Biochemist: Which surface of the target does the binder cover?

Structural biologist: The target is a coenzyme Q-binding protein COQ10 START domain-containing protein, and the binder lies across a face made mostly of strands, where hydrophobic and aromatic side chains mix with charged ones.

Biochemist: The target sequence is: MILVERSAHVVAPVEAVWDVVQRAEQLPAWLAGVRAAEVLSGEGFGRRQLVQAGRGAAHEAEVIAYQEPTLIGWRERARGAGARAEARTEIYVQLTPDEEEGGTVVRLIVVRWPAGPVKAALLRLGLRRVGADLEDSLARLTDLAAVG

The starting design, a 93-residue minibinder, is: EEEEEEEVVEEEEAQAFNVRAYPRLYYRMYQRFREFVSEGERERERDRDRDRDRERERERQRELRDMMYVFARILGVPPERLEFQFQLLLQQQ

In silico complex, binder last:
């Protein structure tokens, strides 16, 4: 299992940030690597959504953590089987109101579950890029929430 | 005034309060833990192959440990403390 986390302070109330991060259709506007996203069914916990990363095929995902207005997390469905299975990815967005300074502290967490030790080693080689993508995502979120 | 001592006490209370501040999330995480354990028990009852049982058990234990690590990271608590609490809750059924 590989976990990468970044955080940033966003100058917006927690409800405004929540309105952006909990909407699947808003993911392309801020989350690095997402080209398109849409809800397939449901709301909140158990919501199913389709997420297209880059030029590849879309992946189905399910919301596996949900507590309004502070936490949403979804798990992308793994593709393939056995030794050819792709890593399963989970993304969590956690919001904490900053009562002292105002605004919101946003934690963005990516967890990847590789199918074996060779694929785990390959994922570890890309950790800096994942971290940079999370920082870019938080910067875009900051800009997006400030307008809202 | 003893601001430094007060800050240390508040930090520890805030960490404990984070678990209590999210009771719905905590309960849902416990339910996922409980379902994972129950599925493992059903799998052991259905699969009598001893070699596959050992490999599957090792895989289940790794998955459980990783699940608890992710939950603990989100809740801001040590993973072994969270797992111990979940095991206690499981025994109370």
């Amino acid at each position: 299992m590989i976990l990468v986390e970044r955080s940033a302070h966003v100058v917006a109330p927690v409800e405004a940030v929540w309105d952006v991060v909990q909407r699947a259709e808003q993911l392309p506007a801020w989350l690095a690597g997402v080209r398109a996203a849409e809800v397939l069914s449901g709301e909140g916990f158990g919501r199913r959504q389709l997420v297209q990363a880059g030029r590849g095929a879309a992946h189905e995902a399910e919301v596996i953590a949900y507590q309004e207005p502070t936490l949403i997390g979804w798990r992308e469905r793994a593709r393939g089987a056995g030794a050819r299975a792709e890593a399963r990815t989970e993304i969590y967005v956690q919001l904490t109101p900053d009562e002292e300074e105002g605004g919101t502290v946003v934690r963005l967490i990516v967890v990847r579950w590789p199918a074996g030790p060779v694929k785990a080693a390959l994922l570890r080689l890309g950790l800096r890029r994942v971290g940079a993508d999370l920082e870019d995502s938080l910067a875009r979120l900051t800009d997006l929430a400030a307008v809202g | 005034e003893e601001e430094e001592e007060e800050e240390v006490v508040e930090e520890e209370e805030a960490q404990a309060f984070n678990v209590r501040a999210y009771p719905r999330l905590y309960y849902r995480m416990y339910q996922r833990f409980r379902e994972f354990v129950s599925e493992g028990e059903r799998e052991r009852e259905r699969d009598r192959d001893r070699d596959r049982d050992r490999e599957r058990e090792r895989e289940r234990q790794r998955e459980l440990r990783d699940m608890m690590y992710v939950f603990a990271r989100i809740l801001g608590v040590p993973p072994e403390r969270l797992e111990f609490q979940f095991q206690l809750l499981l025994q109370q059924q």

What is our evidence?

Structural biologist: Every structure and outcome here is computed by a prediction model, not measured. Each design is compared with the baseline, the best one so far.

Biochemist: What does V70N do in the binder's third helix?

Structural biologist: It is predicted to be damaging. Val70 rests against the target's Val111 and Trp113, whereas with asparagine the model cannot place the binder reliably. A polar amide probably suits that greasy patch poorly. Valine stays.

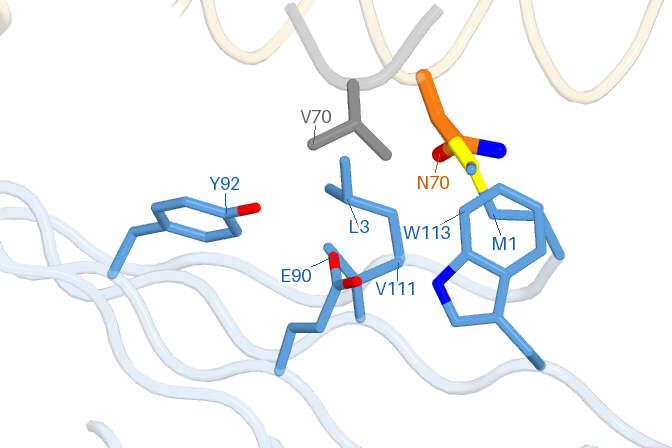
V70N near the target's Met1, Val111 and Trp113, with the old side chain gray, the new one orange and target residues blue. Here and below, any dashes link polar atoms that lie close in one sampled model; the text counts only contacts that most of the models share.

Biochemist: And R28F, in the second helix?

Structural biologist: Computed binding is about unchanged. Arg28 lies against the target's Phe45, while phenylalanine meets its Ile64 instead. One nonpolar contact seems to replace another, and the baseline stands.

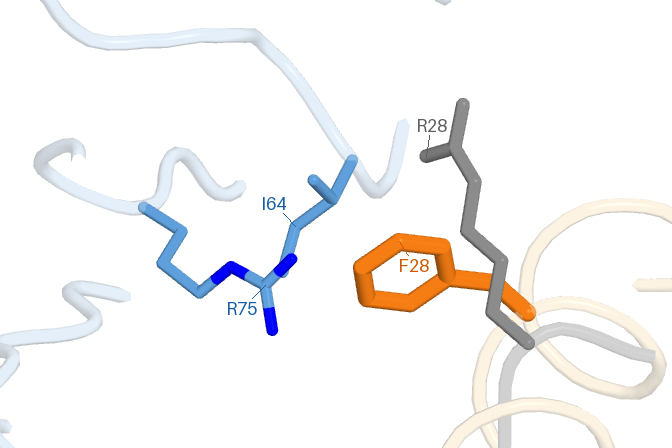
R28F with the target's Ile64 and Arg75, the old binder overlaid on the new pose.

Biochemist: What about L25V, in the same helix?

Structural biologist: It outperforms the baseline in silico by a wide margin. Leu25 only grazes the target's Ala65 and Leu71, but valine sits snugly against both. Since the smaller residue makes the closer contact, I infer that leucine's bulk keeps the helix from settling. This design becomes the baseline.

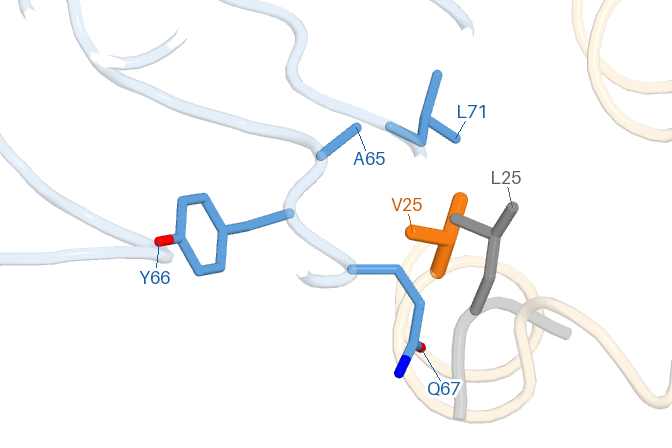
L25V beside the target's Ala65, Tyr66, Gln67 and Leu71.

Biochemist: How does A21N fare, in the first helix?

Structural biologist: It is predicted to be tolerated. Alanine and asparagine both just brush the target's Gln67, so the added amide finds no partner. We keep alanine.

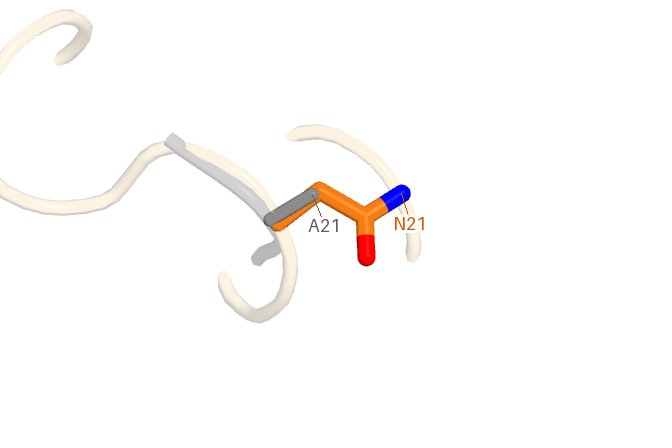
A21N, with no target residue near enough to draw.

Biochemist: Back at binder position 28, what does R28I do?

Structural biologist: Computed binding goes down. Isoleucine touches the target's Phe45 just as arginine does, so the contacts don't explain the loss. With phenylalanine neutral, hydrophobicity alone is an unlikely cause; branching close to the backbone may fit badly here. The substitution is dropped.

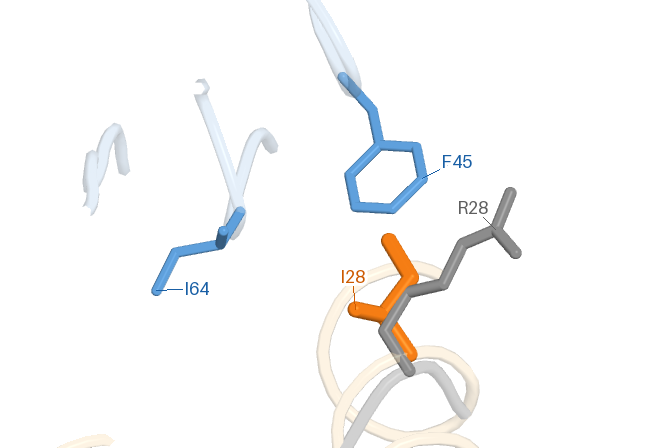
R28I next to the target's Phe45 and Ile64.

Biochemist: And R28Q?

Structural biologist: That substitution is predicted to be advantageous. Glutamine keeps the contact with the target's Phe45, adds Ala65 and hydrogen-bonds to the backbone of Tyr66. Nearby, the binder's Ala21 gains a backbone hydrogen bond to the target's Gln67, although Tyr22 loses touch with that residue. The binder's Arg32 now leans on the target's Ile64 and hydrogen-bonds to Tyr92.

The amide plausibly anchors the helix through a bond that arginine doesn't make here and the two hydrophobic side chains cannot. The baseline now carries L25V and R28Q.

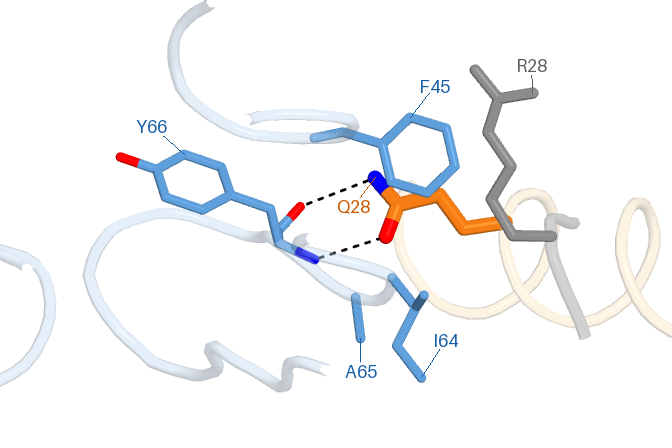
R28Q among the target's Phe45, Ile64, Ala65 and Tyr66.

Biochemist: What happens with V9L, in the binder's N-terminal loop?

Structural biologist: The design is level with the baseline in silico. Neither valine nor leucine holds a lasting contact with the target, so the extra carbon has little to act on. Valine stays.

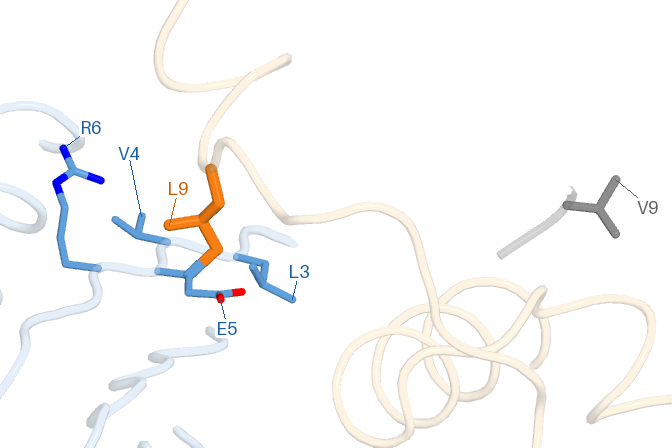
V9L with the target's Leu3, Val4, Glu5 and Arg6, the old binder overlaid on the new pose.

Biochemist: And its neighbor, with V8D?

Structural biologist: It is predicted to be tolerated, and is not adopted. Trading a hydrophobic group for a charge is a big chemical change, but neither engages the target consistently.

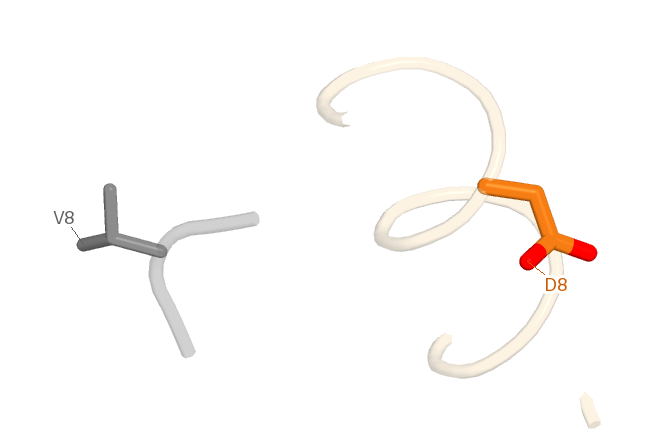
V8D, with the old binder overlaid on the new pose and no target residue in drawing range.

Biochemist: What about E1D, at the tip of the binder?

Structural biologist: Computed binding holds steady, and so does the baseline. The side chain shortens and keeps its charge, without a stable partner on the target either way.

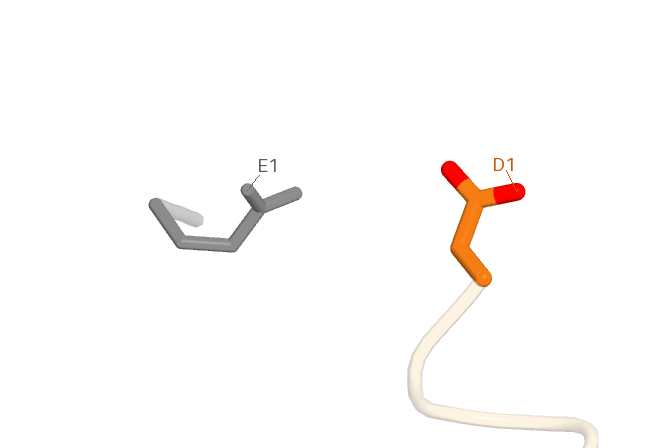
E1D, with the old binder superposed on the new pose and no target residue close enough to show.

Biochemist: Returning to the second helix, what does V25A do?

Structural biologist: It is predicted to be tolerated. Alanine gives up valine's packing against the target's Ala65 and Leu71, but its backbone hydrogen-bonds to Gln67. The binder's Ala21 loses its own bond to Gln67, while Tyr22 regains contact there.

So valine's packing looks replaceable, at least in this baseline. What valine and alanine share is being smaller than leucine, which may be what counts. Val25 remains.

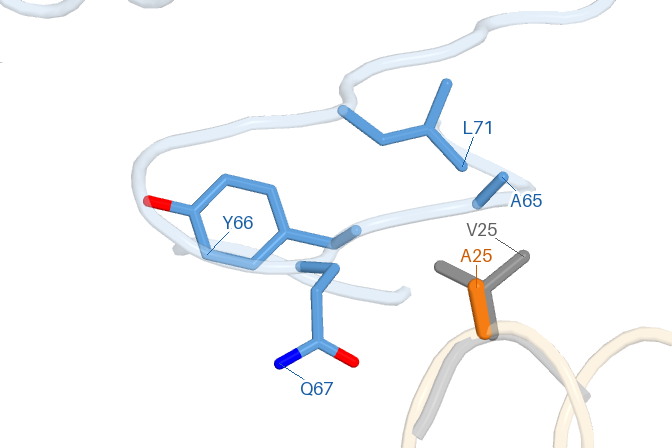
V25A beside the target's Ala65, Tyr66, Gln67 and Leu71.

Biochemist: How does E7S compare, in the N-terminal loop?

Structural biologist: It roughly matches the baseline in silico. Neither glutamate nor serine has a regular contact with the target. The binder's Arg32 slips off the target's Ile64, at no evident cost. Glutamate stays.

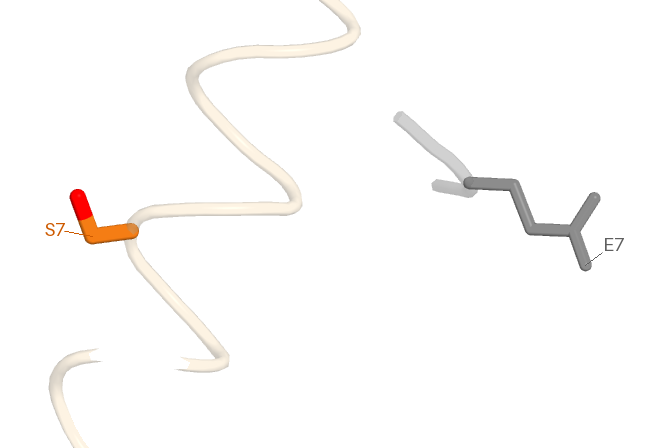
E7S, with the old binder overlaid on the new pose and no target residue near enough to draw.

Biochemist: And changing that arginine itself, with R32L?

Structural biologist: Computed binding hardly moves. In the baseline, Arg32 touches the target's Ile64, forms a salt bridge with Glu90 and hydrogen-bonds to Tyr92, but also sits near the positive Arg75. Leucine keeps only the Ile64 contact. Relief from repulsion may offset the lost polar bonds. We keep arginine.

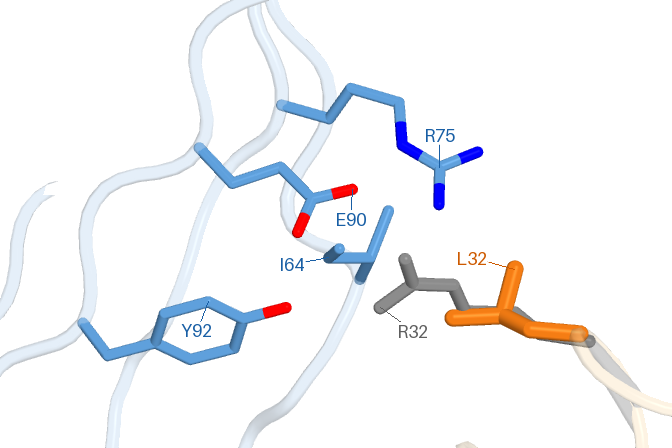
R32L among the target's Ile64, Arg75, Glu90 and Tyr92.

Biochemist: What does D66G do in the third helix?

Structural biologist: It is predicted to be tolerated. Asp66 lies against the target's Met1 and Trp113, which glycine scarcely reaches. The binder's Val70 also loses Trp113, but its Glu63 picks up that ring, perhaps compensating. The baseline is unchanged.

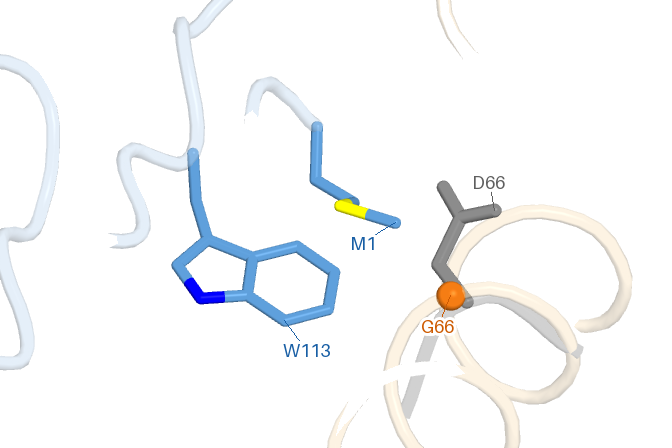
D66G near the target's Met1 and Trp113.

Biochemist: And P23T, near the start of the second helix?

Structural biologist: The predicted effect is neutral. Proline and threonine both only skim the target's Gln67. The binder's Val25 gains a backbone hydrogen bond to Gln67, while its Tyr22 lifts away from the target's Leu71 and Gln94. Those shifts may cancel, and proline stays.

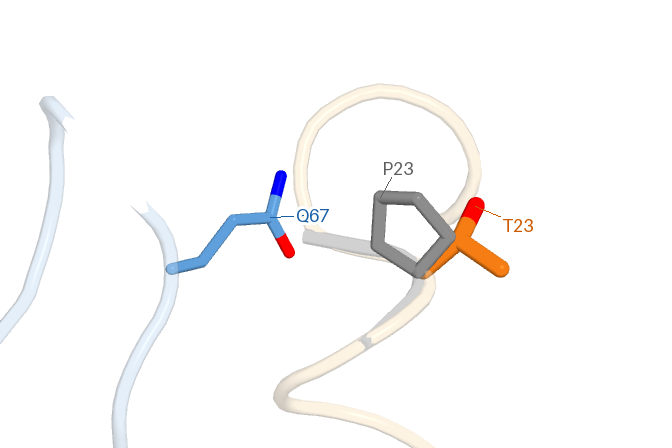
P23T beside the target's Gln67.

Biochemist: What about V70W, in the third helix?

Structural biologist: It underperforms badly in silico. Baseline Val70 contacts the target's Met1, Val111 and Trp113. Tryptophan keeps those, adds Leu3, Tyr92 and Ile109, and hydrogen-bonds to Tyr92. The binder's Tyr22 and Val25 also gain contact with the target's Gln67, and its Gln31 with Phe45.

However, the backbone hydrogen bonds from binder Ala21 to target Gln67 and from binder Arg73 to target Arg107 disappear, and Tyr22 leaves the target's Gln94. I infer that the large ring pushes the binder out of its preferred seat, so a wider reach need not mean a better fit. Valine stays.

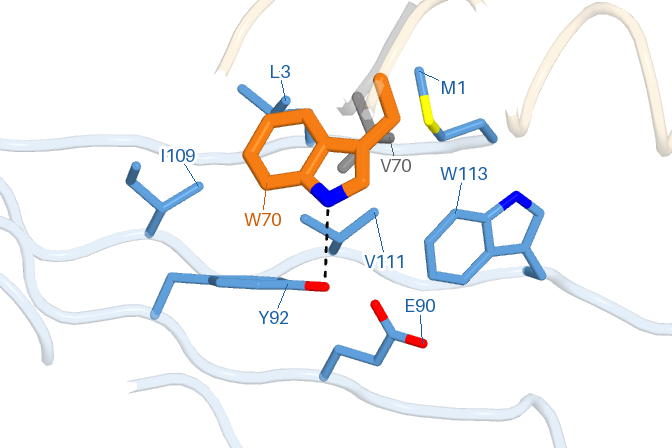
V70W amid the target's Met1, Leu3, Tyr92, Ile109, Val111 and Trp113.

Biochemist: And R24S, in the second helix?

Structural biologist: Computed binding is much the same. Serine loses arginine's packing against the target's Gln67 but preserves the backbone hydrogen bond to it, which suggests the side chain matters little. The binder's Tyr22 also stops packing against the target's Gln94. The substitution is not carried forward.

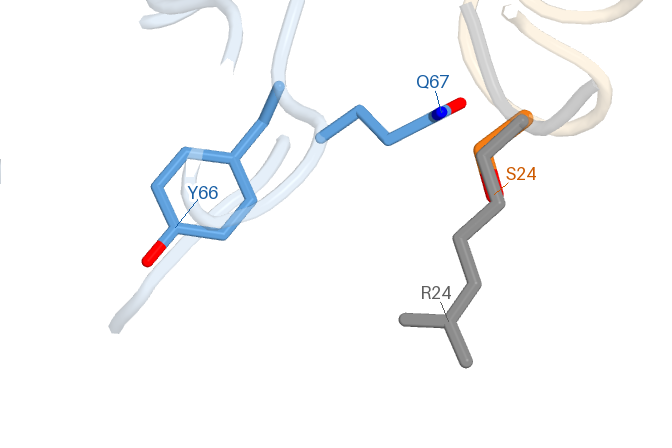
R24S next to the target's Tyr66 and Gln67.

Biochemist: Which design is best overall?

Structural biologist: The one with L25V and R28Q. It far outperforms the start in silico, and its interface is confidently predicted.

Its sequence is: EEEEEEEVVEEEEAQAFNVRAYPRVYYQMYQRFREFVSEGERERERDRDRDRDRERERERQRELRDMMYVFARILGVPPERLEFQFQLLLQQQ

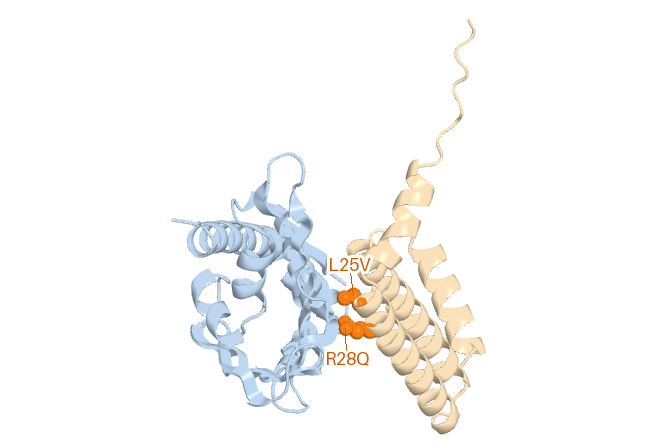
The whole final complex, with the target pale blue, the binder pale orange and the side chains changed by L25V and R28Q as orange spheres.

Biochemist: So what does this target want from a binder?

Structural biologist: The predictions favor a small side chain at binder position 25, valine or alanine, facing the target's Ala65 and Leu71. At 28 they favor glutamine, whose amide reaches the backbone of the target's Tyr66. At 70 they favor a compact hydrophobic residue, valine, against the target's Met1, Val111 and Trp113.

Around these, the binder's Ala21 and Arg24 make backbone hydrogen bonds with the target's Gln67. In the third helix, Glu63 and Arg73 form salt bridges with the target's Arg88 and Glu5, Tyr69 rests on its Met1, and Ile74 on its Leu71 and Tyr92, though those four binder positions are untested.

The substitutions tried in the N-terminal loop and at 21, 23, 24, 32 and 66 make little computed difference. The predictions argue against leucine at 25, isoleucine at 28, and either polar asparagine or bulky tryptophan at 70.